# Editing a helical minibinder against a WYL domain

The target is a WYL domain-containing protein from the Patescibacteria group, and the sequence used may be one domain of it. The binding site combines strands, loops and short helical segments, with aromatic and aliphatic side chains lying among charged ones.

Target sequence: MNPVLIETIRKAVEARRPISFEYEKEGKVCGERIGNPHVVFAGKTRDGIPRVWIHVVQTGGVSDTLDDFPEWRMFIGEFIRNVVVLEDERQFEVFDGYNPDSHIYTGTEILAKI

Starting binder: GEAELRRLFDEILALYRSDAPDALARAQRVYAEFLALYERLIPVATPGEKVRQKAMYHEARPIVQAFKAMSEN

The predicted pose of the binder on its target:
Amino acid sequence: MNPVLIETIRKAVEARRPISFEYEKEGKVCGERIGNPHVVFAGKTRDGIPRVWIHVVQTGGVSDTLDDFPEWRMFIGEFIRNVVVLEDERQFEVFDGYNPDSHIYTGTEILAKI
Amino acid sequence: GEAELRRLFDEILALYRSDAPDALARAQRVYAEFLALYERLIPVATPGEKVRQKAMYHEARPIVQAFKAMSEN
């Protein structure tokens, strides 16, 4: 895991700044994604593989599904590339229905959240 | 009505916590039932019911999506 990349995203969460990034994972479409990161958290997969996840509301860019943006997406930090914090853009509004105490994060280590 | 919606929501949460190998598939099926019921209830819900029912929907949807994503290696 690239600690500089994770720290960059953590700061974007805390400052409520949008990010531009790419996601390089087998079977996923390549290209730019733009979104509003809400939570960075660490845990393990069912098979015991340690992961850092970033819970993002994707607002633009490429997608593997036909769902319209904005939409919740979960990204594995190890596969995120080329993060740019969009500092010239306004602070994003917290997405409707965001629950910082969601059961999603139960049993995980929160590294940053709004 | 709302009692049935809450029962489906609670079942999704139980499946999210479950170690059963088919838990994700079952959660997706329960979520489809939850969503169908939600869509029938919302147009006729009172303002108080809408607040509670929308809160359940806004929590359930990202839980099911996260369940799928976190099940991937």

The 73-residue minibinder met the site mainly through helix 3 and its C-terminal tail, with support from helix 1. All structures and outcomes here were computed by prediction, and none was confirmed by experiment. Each candidate was made by editing the reference, the best binder up to that point, and was compared with it.

## R17I/A69G

Binder R17, in helix 1, grazed target H103, while A69, in helix 3, packed against target M74. Replacing both was predicted to impair binding severely, and no reliable pose emerged. Glycine removes a packing methyl and tends to destabilize helices, but the arginine's loss may also have mattered.

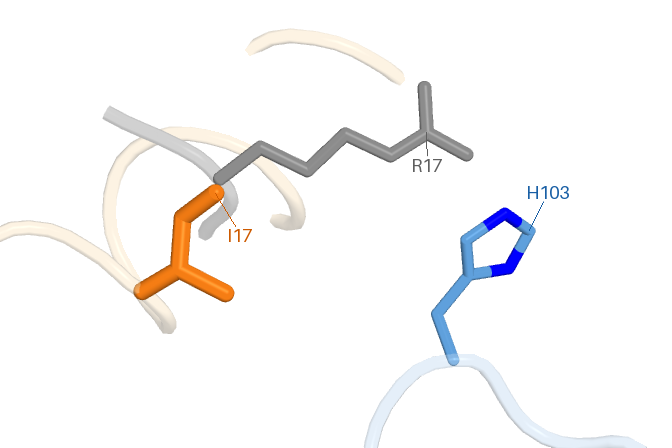
R17I near target H103, with the old side chain gray, the new one orange and target residues blue. The close-ups each come from a single predicted structure, whose polar contacts are dashed; a bond that most other predictions lack is treated as absent in the text.

## L13M/R61D

L13 in helix 1 rested on target H103, and R61 in helix 3 formed a salt bridge with target E71. This candidate was inferior by the score. M13 made no consistent contact, and D61 put a negative charge near E71. Lost packing and repulsion were both plausible causes.

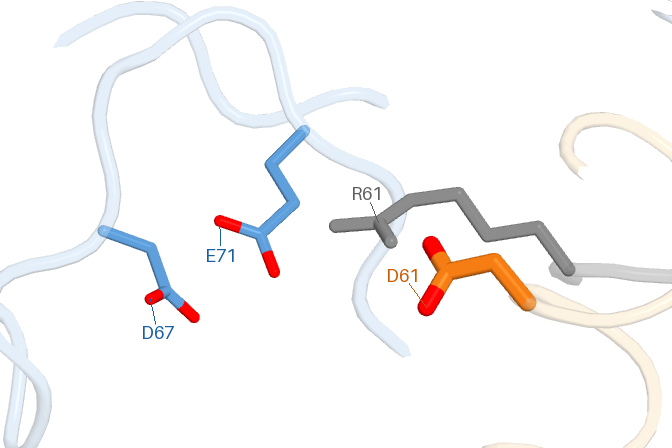
R61D beside target D67 and E71.

## L13Y/E72A

These edits replaced the leucine on target H103 and a tail glutamate paired with target K28. Predicted binding fell sharply, and the binder could not be placed with confidence. Either tyrosine's bulk or the missing charge could have been responsible.

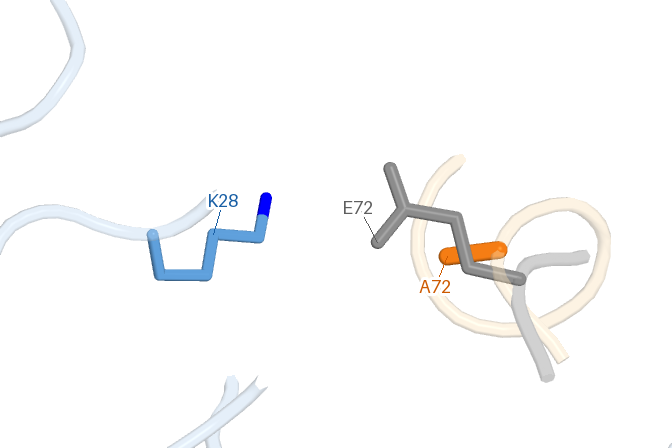
E72A near target K28, with the variant laid onto the earlier design's pose.

## P62Y

P62 sat within helix 3, against target W72. Tyrosine here was predicted to improve binding greatly, and the candidate became the reference.

Y62 packed against target H55, W72, N99, S102 and I104 and hydrogen-bonded to the backbone of G97 and Y98. Binder E59 gained a bond to target S102, and binder Q65 switched from target E71 to the W72 backbone, although the binder's I63 packing and E72 salt bridge disappeared. The ring probably filled space that proline had left empty, and restoring a backbone NH may have steadied the helix.

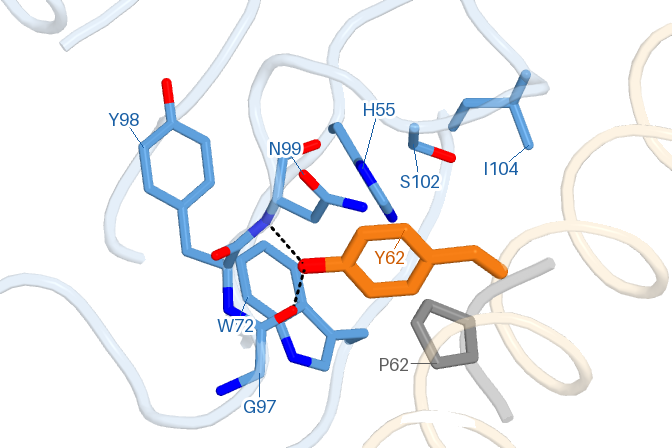
P62Y among target H55, W72, G97, Y98, N99, S102 and I104.

## M70Y

M70, at the end of helix 3, lay on target F41 and W53 and shared a backbone hydrogen bond with target R46. The tyrosine candidate was superior by the score and was carried forward alongside P62Y.

Y70 kept those contacts, added packing on target M74 and hydrogen-bonded to the backbone of target I104, while binder Y62 lost its bond to target Y98. A ring with a polar tip seemed well suited to an aromatic patch bordered by accessible backbone.

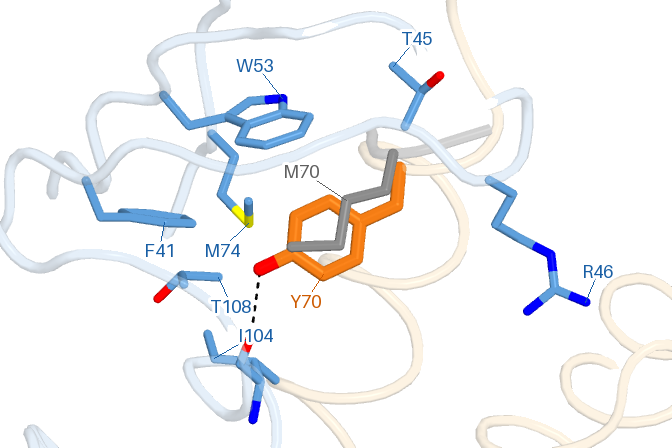
M70Y with target F41, T45, R46, W53, M74, I104 and T108.

## R61W/E72D

Binder R61 was paired with target E71, whereas binder E72 now only brushed target K25 and T45. Together the edits were predicted to impair binding heavily.

W61 packed on target W72, and D72 scarcely reached target K28. Binder D19 gained a salt bridge with target R46, but binder Y62 lost its bonds to the target's G97 and N99 backbone. The bulky tryptophan may have disturbed its neighbor, though the edits were not separated.

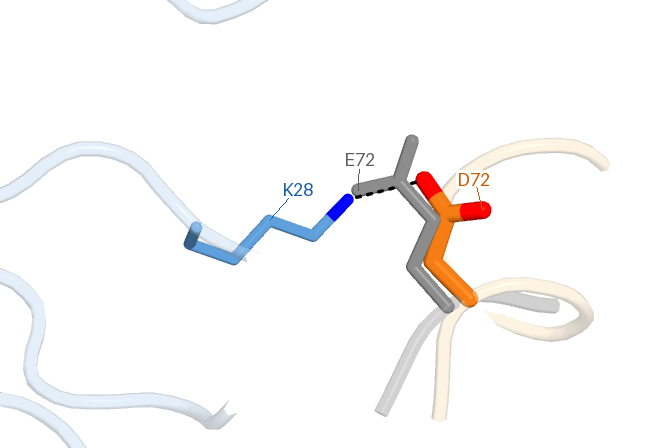
E72D near target K28, with the old binder laid onto the new pose.

## F67H

F67 in helix 3 packed against target R46. Histidine left the score essentially unchanged, so the reference stood. H67 made only glancing contact with R46, suggesting that this packing contributed little.

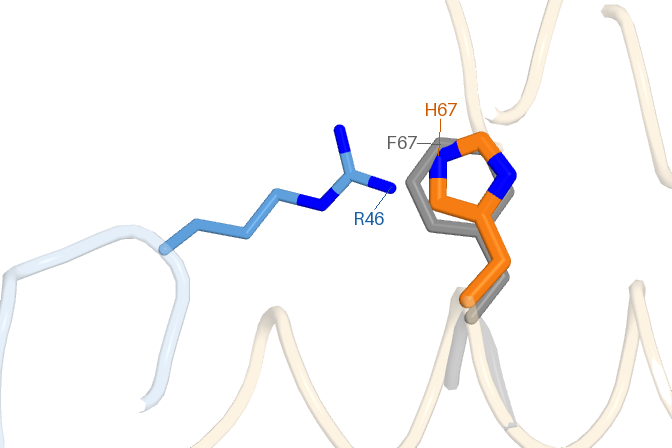
F67H beside target R46.

## E59V/Y62F

In helix 3, E59 packed on target S102 and H103, hydrogen-bonding to S102 and the H103 backbone. Y62 lay against target H55, W72 and I104 and bonded to the G97 and N99 backbone. The double edit was far inferior by the score and yielded no dependable pose. Both side chains had lost their hydrogen-bonding groups, so neither could be blamed alone.

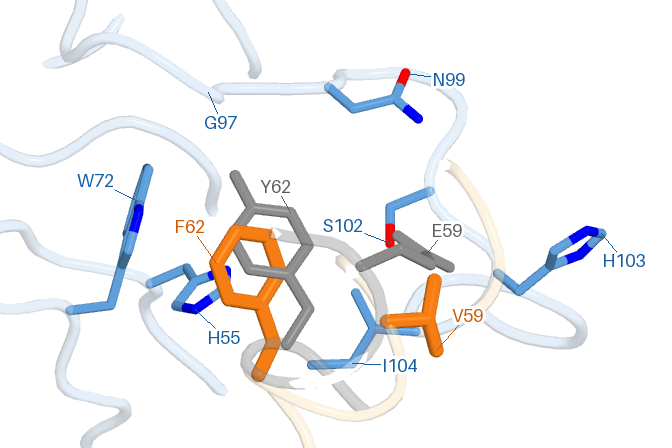
Y62F and E59V with target H55, W72, G97, N99, S102, H103 and I104.

## E59P/N73M

Besides E59 at target S102 and H103, this candidate changed the terminal N73, which packed on target I49 and hydrogen-bonded to T45, D47 and, through its backbone, R51. A large loss of binding was predicted, with no trustworthy placement. Proline could have distorted helix 3, and methionine could not reproduce the asparagine's side-chain bonds.

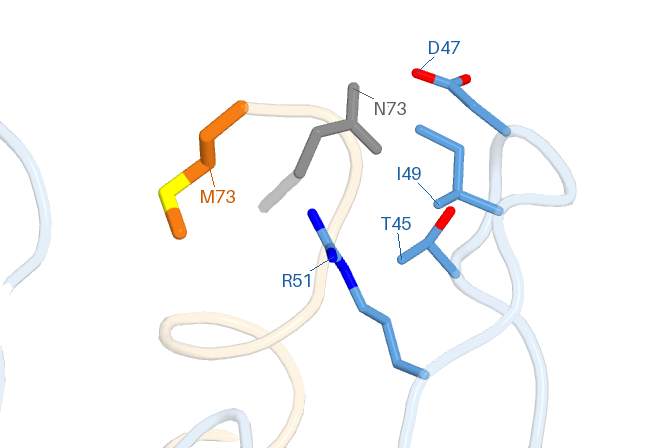
N73M near target T45, D47, I49 and R51, with the variant laid onto the earlier design's pose.

## L13V/E72D

Both edits shortened a binder side chain: L13 on target H103, and E72 at the fringe of target K25 and T45. The score placed the candidate far below the reference. Yet V13 still packed on H103, binder I63 joined it, and D72 formed a salt bridge with target K25. These contacts did not explain the loss.

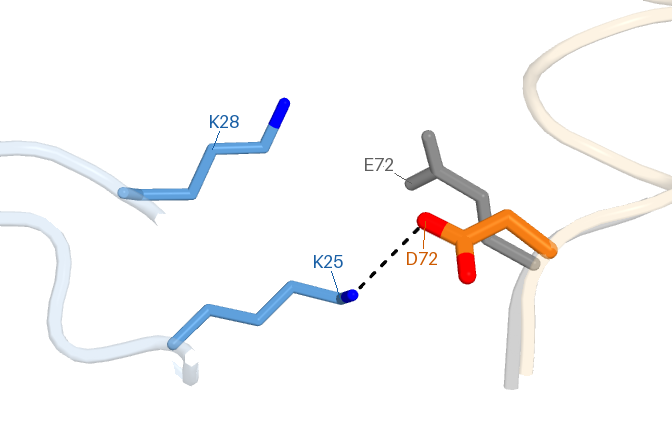
E72D with target K25 and K28.

## E59Q

This edit swapped the binder's carboxylate at target S102 and H103 for an amide of similar size. It was predicted to impair binding drastically, and no convincing pose remained. Since shape changed so little, the charge or the hydrogen-bond acceptor pattern of glutamate was probably what mattered.

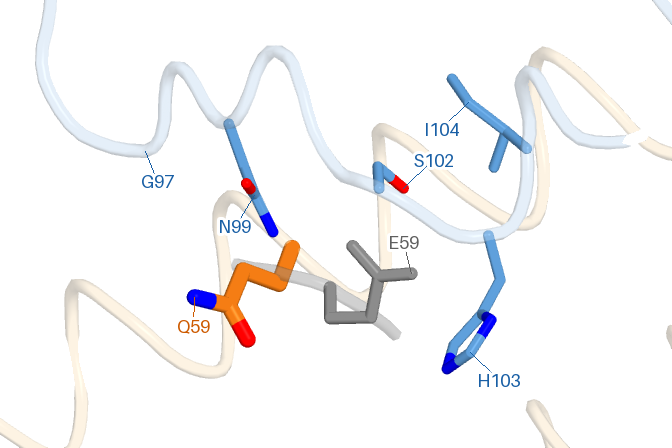
E59Q near target G97, N99, S102, H103 and I104.

## H58F/F67H

In helix 3, H58 lay against target D96 and G97, and F67 against target R46. The pair made no appreciable difference to predicted binding and was not kept.

F58 added packing on target W72, while H67 again only grazed R46. Binder Y62 gained contacts with target W72 and G97 but lost those with N99 and S102, so gains and losses may have cancelled.

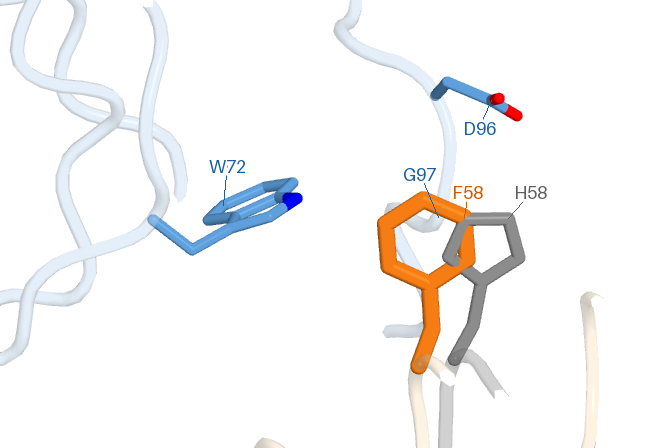
H58F with target W72, D96 and G97.

## E59Y

Tyrosine replaced the binder glutamate that bonded to target S102 and the H103 backbone. By the score the result was far inferior, and its pose was unresolved. As with glutamine, a neutral polar group apparently could not stand in for the carboxylate, and the ring may also have crowded the site.

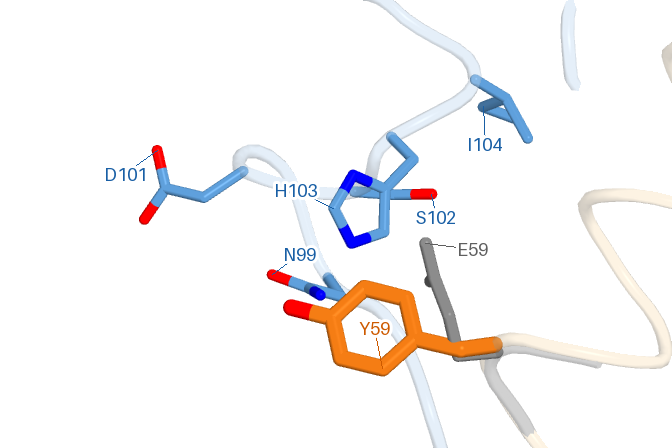
E59Y near target N99, D101, S102, H103 and I104, with the variant laid onto the earlier design's pose.

## Y70F

Binder Y70 packed on target F41, W53 and M74 and bonded to the I104 backbone. Removing its hydroxyl was predicted to impair binding. F70 retained the packing and the backbone bond with target R46, losing only the bond to I104. That hydrogen bond therefore probably accounted for part of tyrosine's advantage.

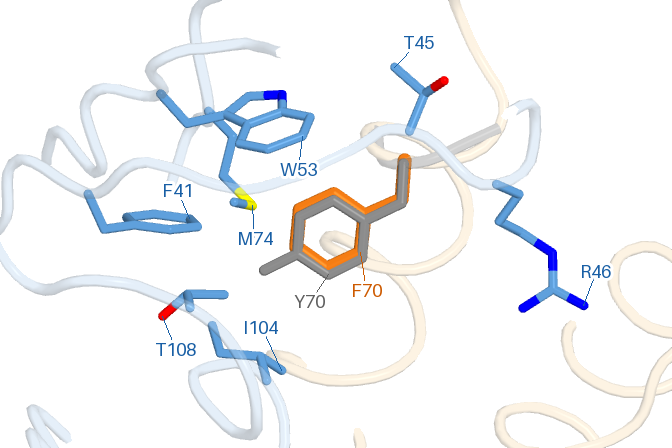
Y70F with target F41, T45, R46, W53, M74, I104 and T108.

## R61N

Here the binder arginine paired with target E71 was changed on its own. The candidate scored level with the reference, which was retained. N61 lost the salt bridge and only brushed target W72. The bridge thus looked dispensable, and its loss alone was unlikely to explain the earlier candidates containing R61D or R61W.

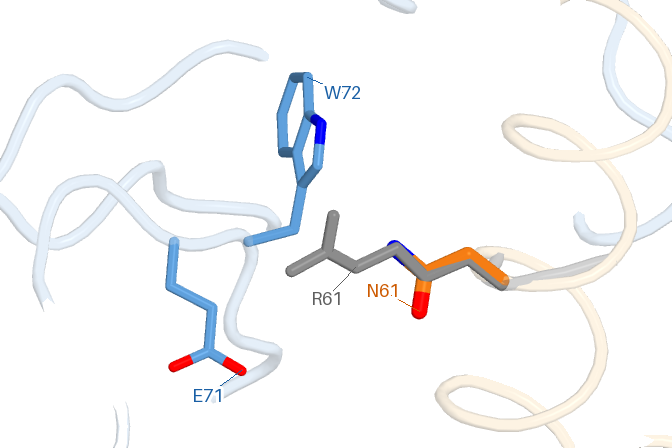
R61N beside target E71 and W72.

## Q65E

Q65 in helix 3 packed on target W72 and bonded to its backbone. With glutamate, predicted binding stayed about the same, and the edit was dropped. E65 bonded to target H55 and the R73 and M74 backbone, and packed along W72, R73 and M74. The cost of taking a charge out of water may have offset these added contacts.

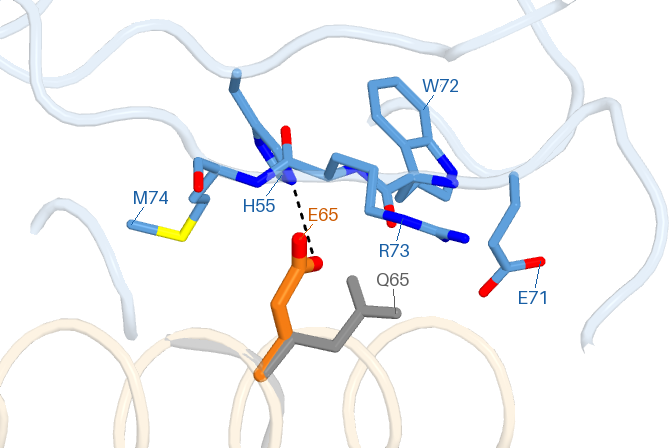
Q65E with target H55, E71, W72, R73 and M74.

## E59P/F67L

This candidate altered binder E59, at target S102 and H103, and binder F67, on target R46. It was markedly inferior by the score, with no credible pose. Proline was the likelier cause, since position 67 had tolerated histidine while every candidate lacking E59 had lost its pose.

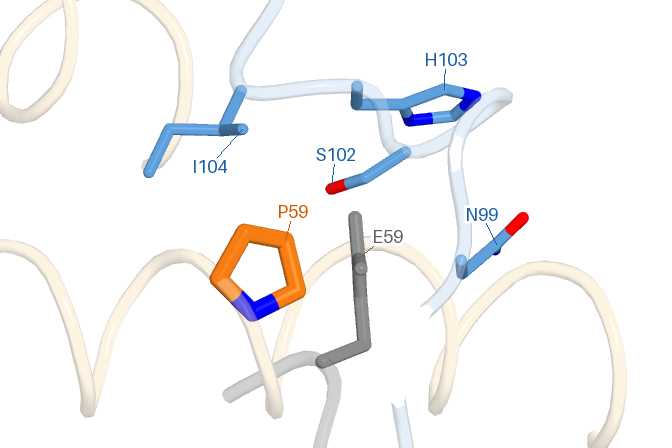
E59P near target N99, S102, H103 and I104.

## Y16F/Y62H

Y16 in helix 1 bonded to target R46 through its own backbone. Binder Y62 packed on target H55, W72, N99, S102 and I104 and bonded to the G97 and N99 backbone. The combination was predicted to improve binding and became the reference.

F16 kept the R46 bond and added packing on target I104. H62 retained H55, W72, I104 and the G97 bond but gave up N99 and S102, and binder Y70 lost contact with target M74. Better nonpolar packing or a better fit of the smaller ring could have helped, but neither edit was tested alone.

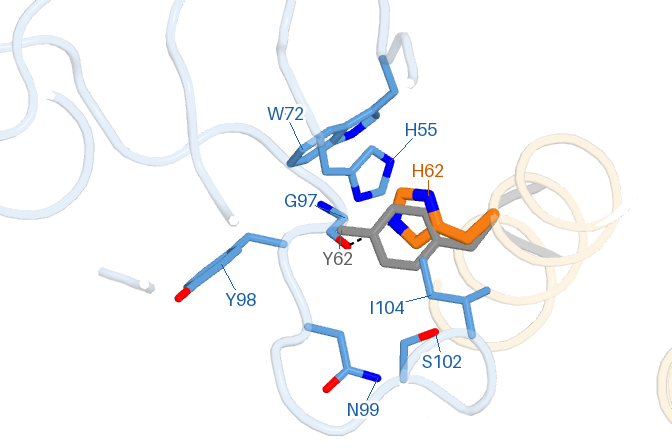
Y62H among target H55, W72, G97, Y98, N99, S102 and I104.

## The resulting design

The best design carried Y16F/P62H/M70Y, with position 62 having passed through tyrosine. It was far superior to the start by the score, and its interface was predicted with confidence.

Final binder: GEAELRRLFDEILALFRSDAPDALARAQRVYAEFLALYERLIPVATPGEKVRQKAMYHEARHIVQAFKAYSEN

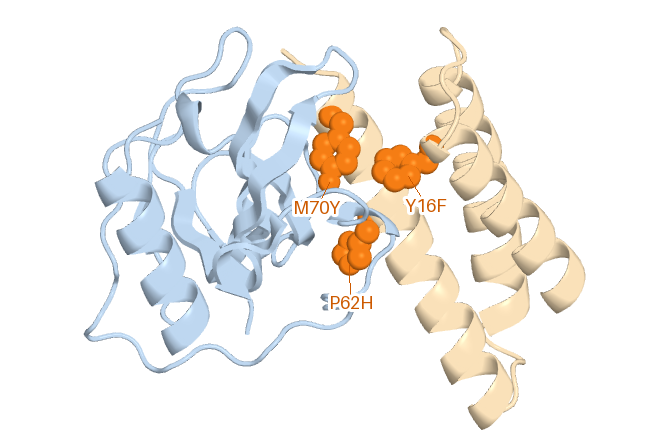
The whole final complex, with the target pale blue, the binder pale orange and side chains that differ from the start as orange spheres.

## What the target wants from a binder

The predictions favored an interface carried by three positions on binder helix 3. Position 59 needed glutamate at target S102 and H103. Position 62 favored a ring able to pack against target H55, W72 and I104 and bond to the G97 backbone: tyrosine, or histidine when accompanied by F16. Position 70 favored tyrosine, with its ring on target F41 and W53 and its hydroxyl at the I104 backbone.

Binder positions 58, 61, 65 and 67 tolerated some substitutions, but extra contacts at 58 and 65 brought no predicted gain. The clearest things to avoid were replacing E59 and removing the Y70 hydroxyl. Aspartate or tryptophan at 61, and edits to L13, R17, A69, E72 or N73, appeared only in unfavorable pairs, so they warrant caution although their individual effects remain unknown.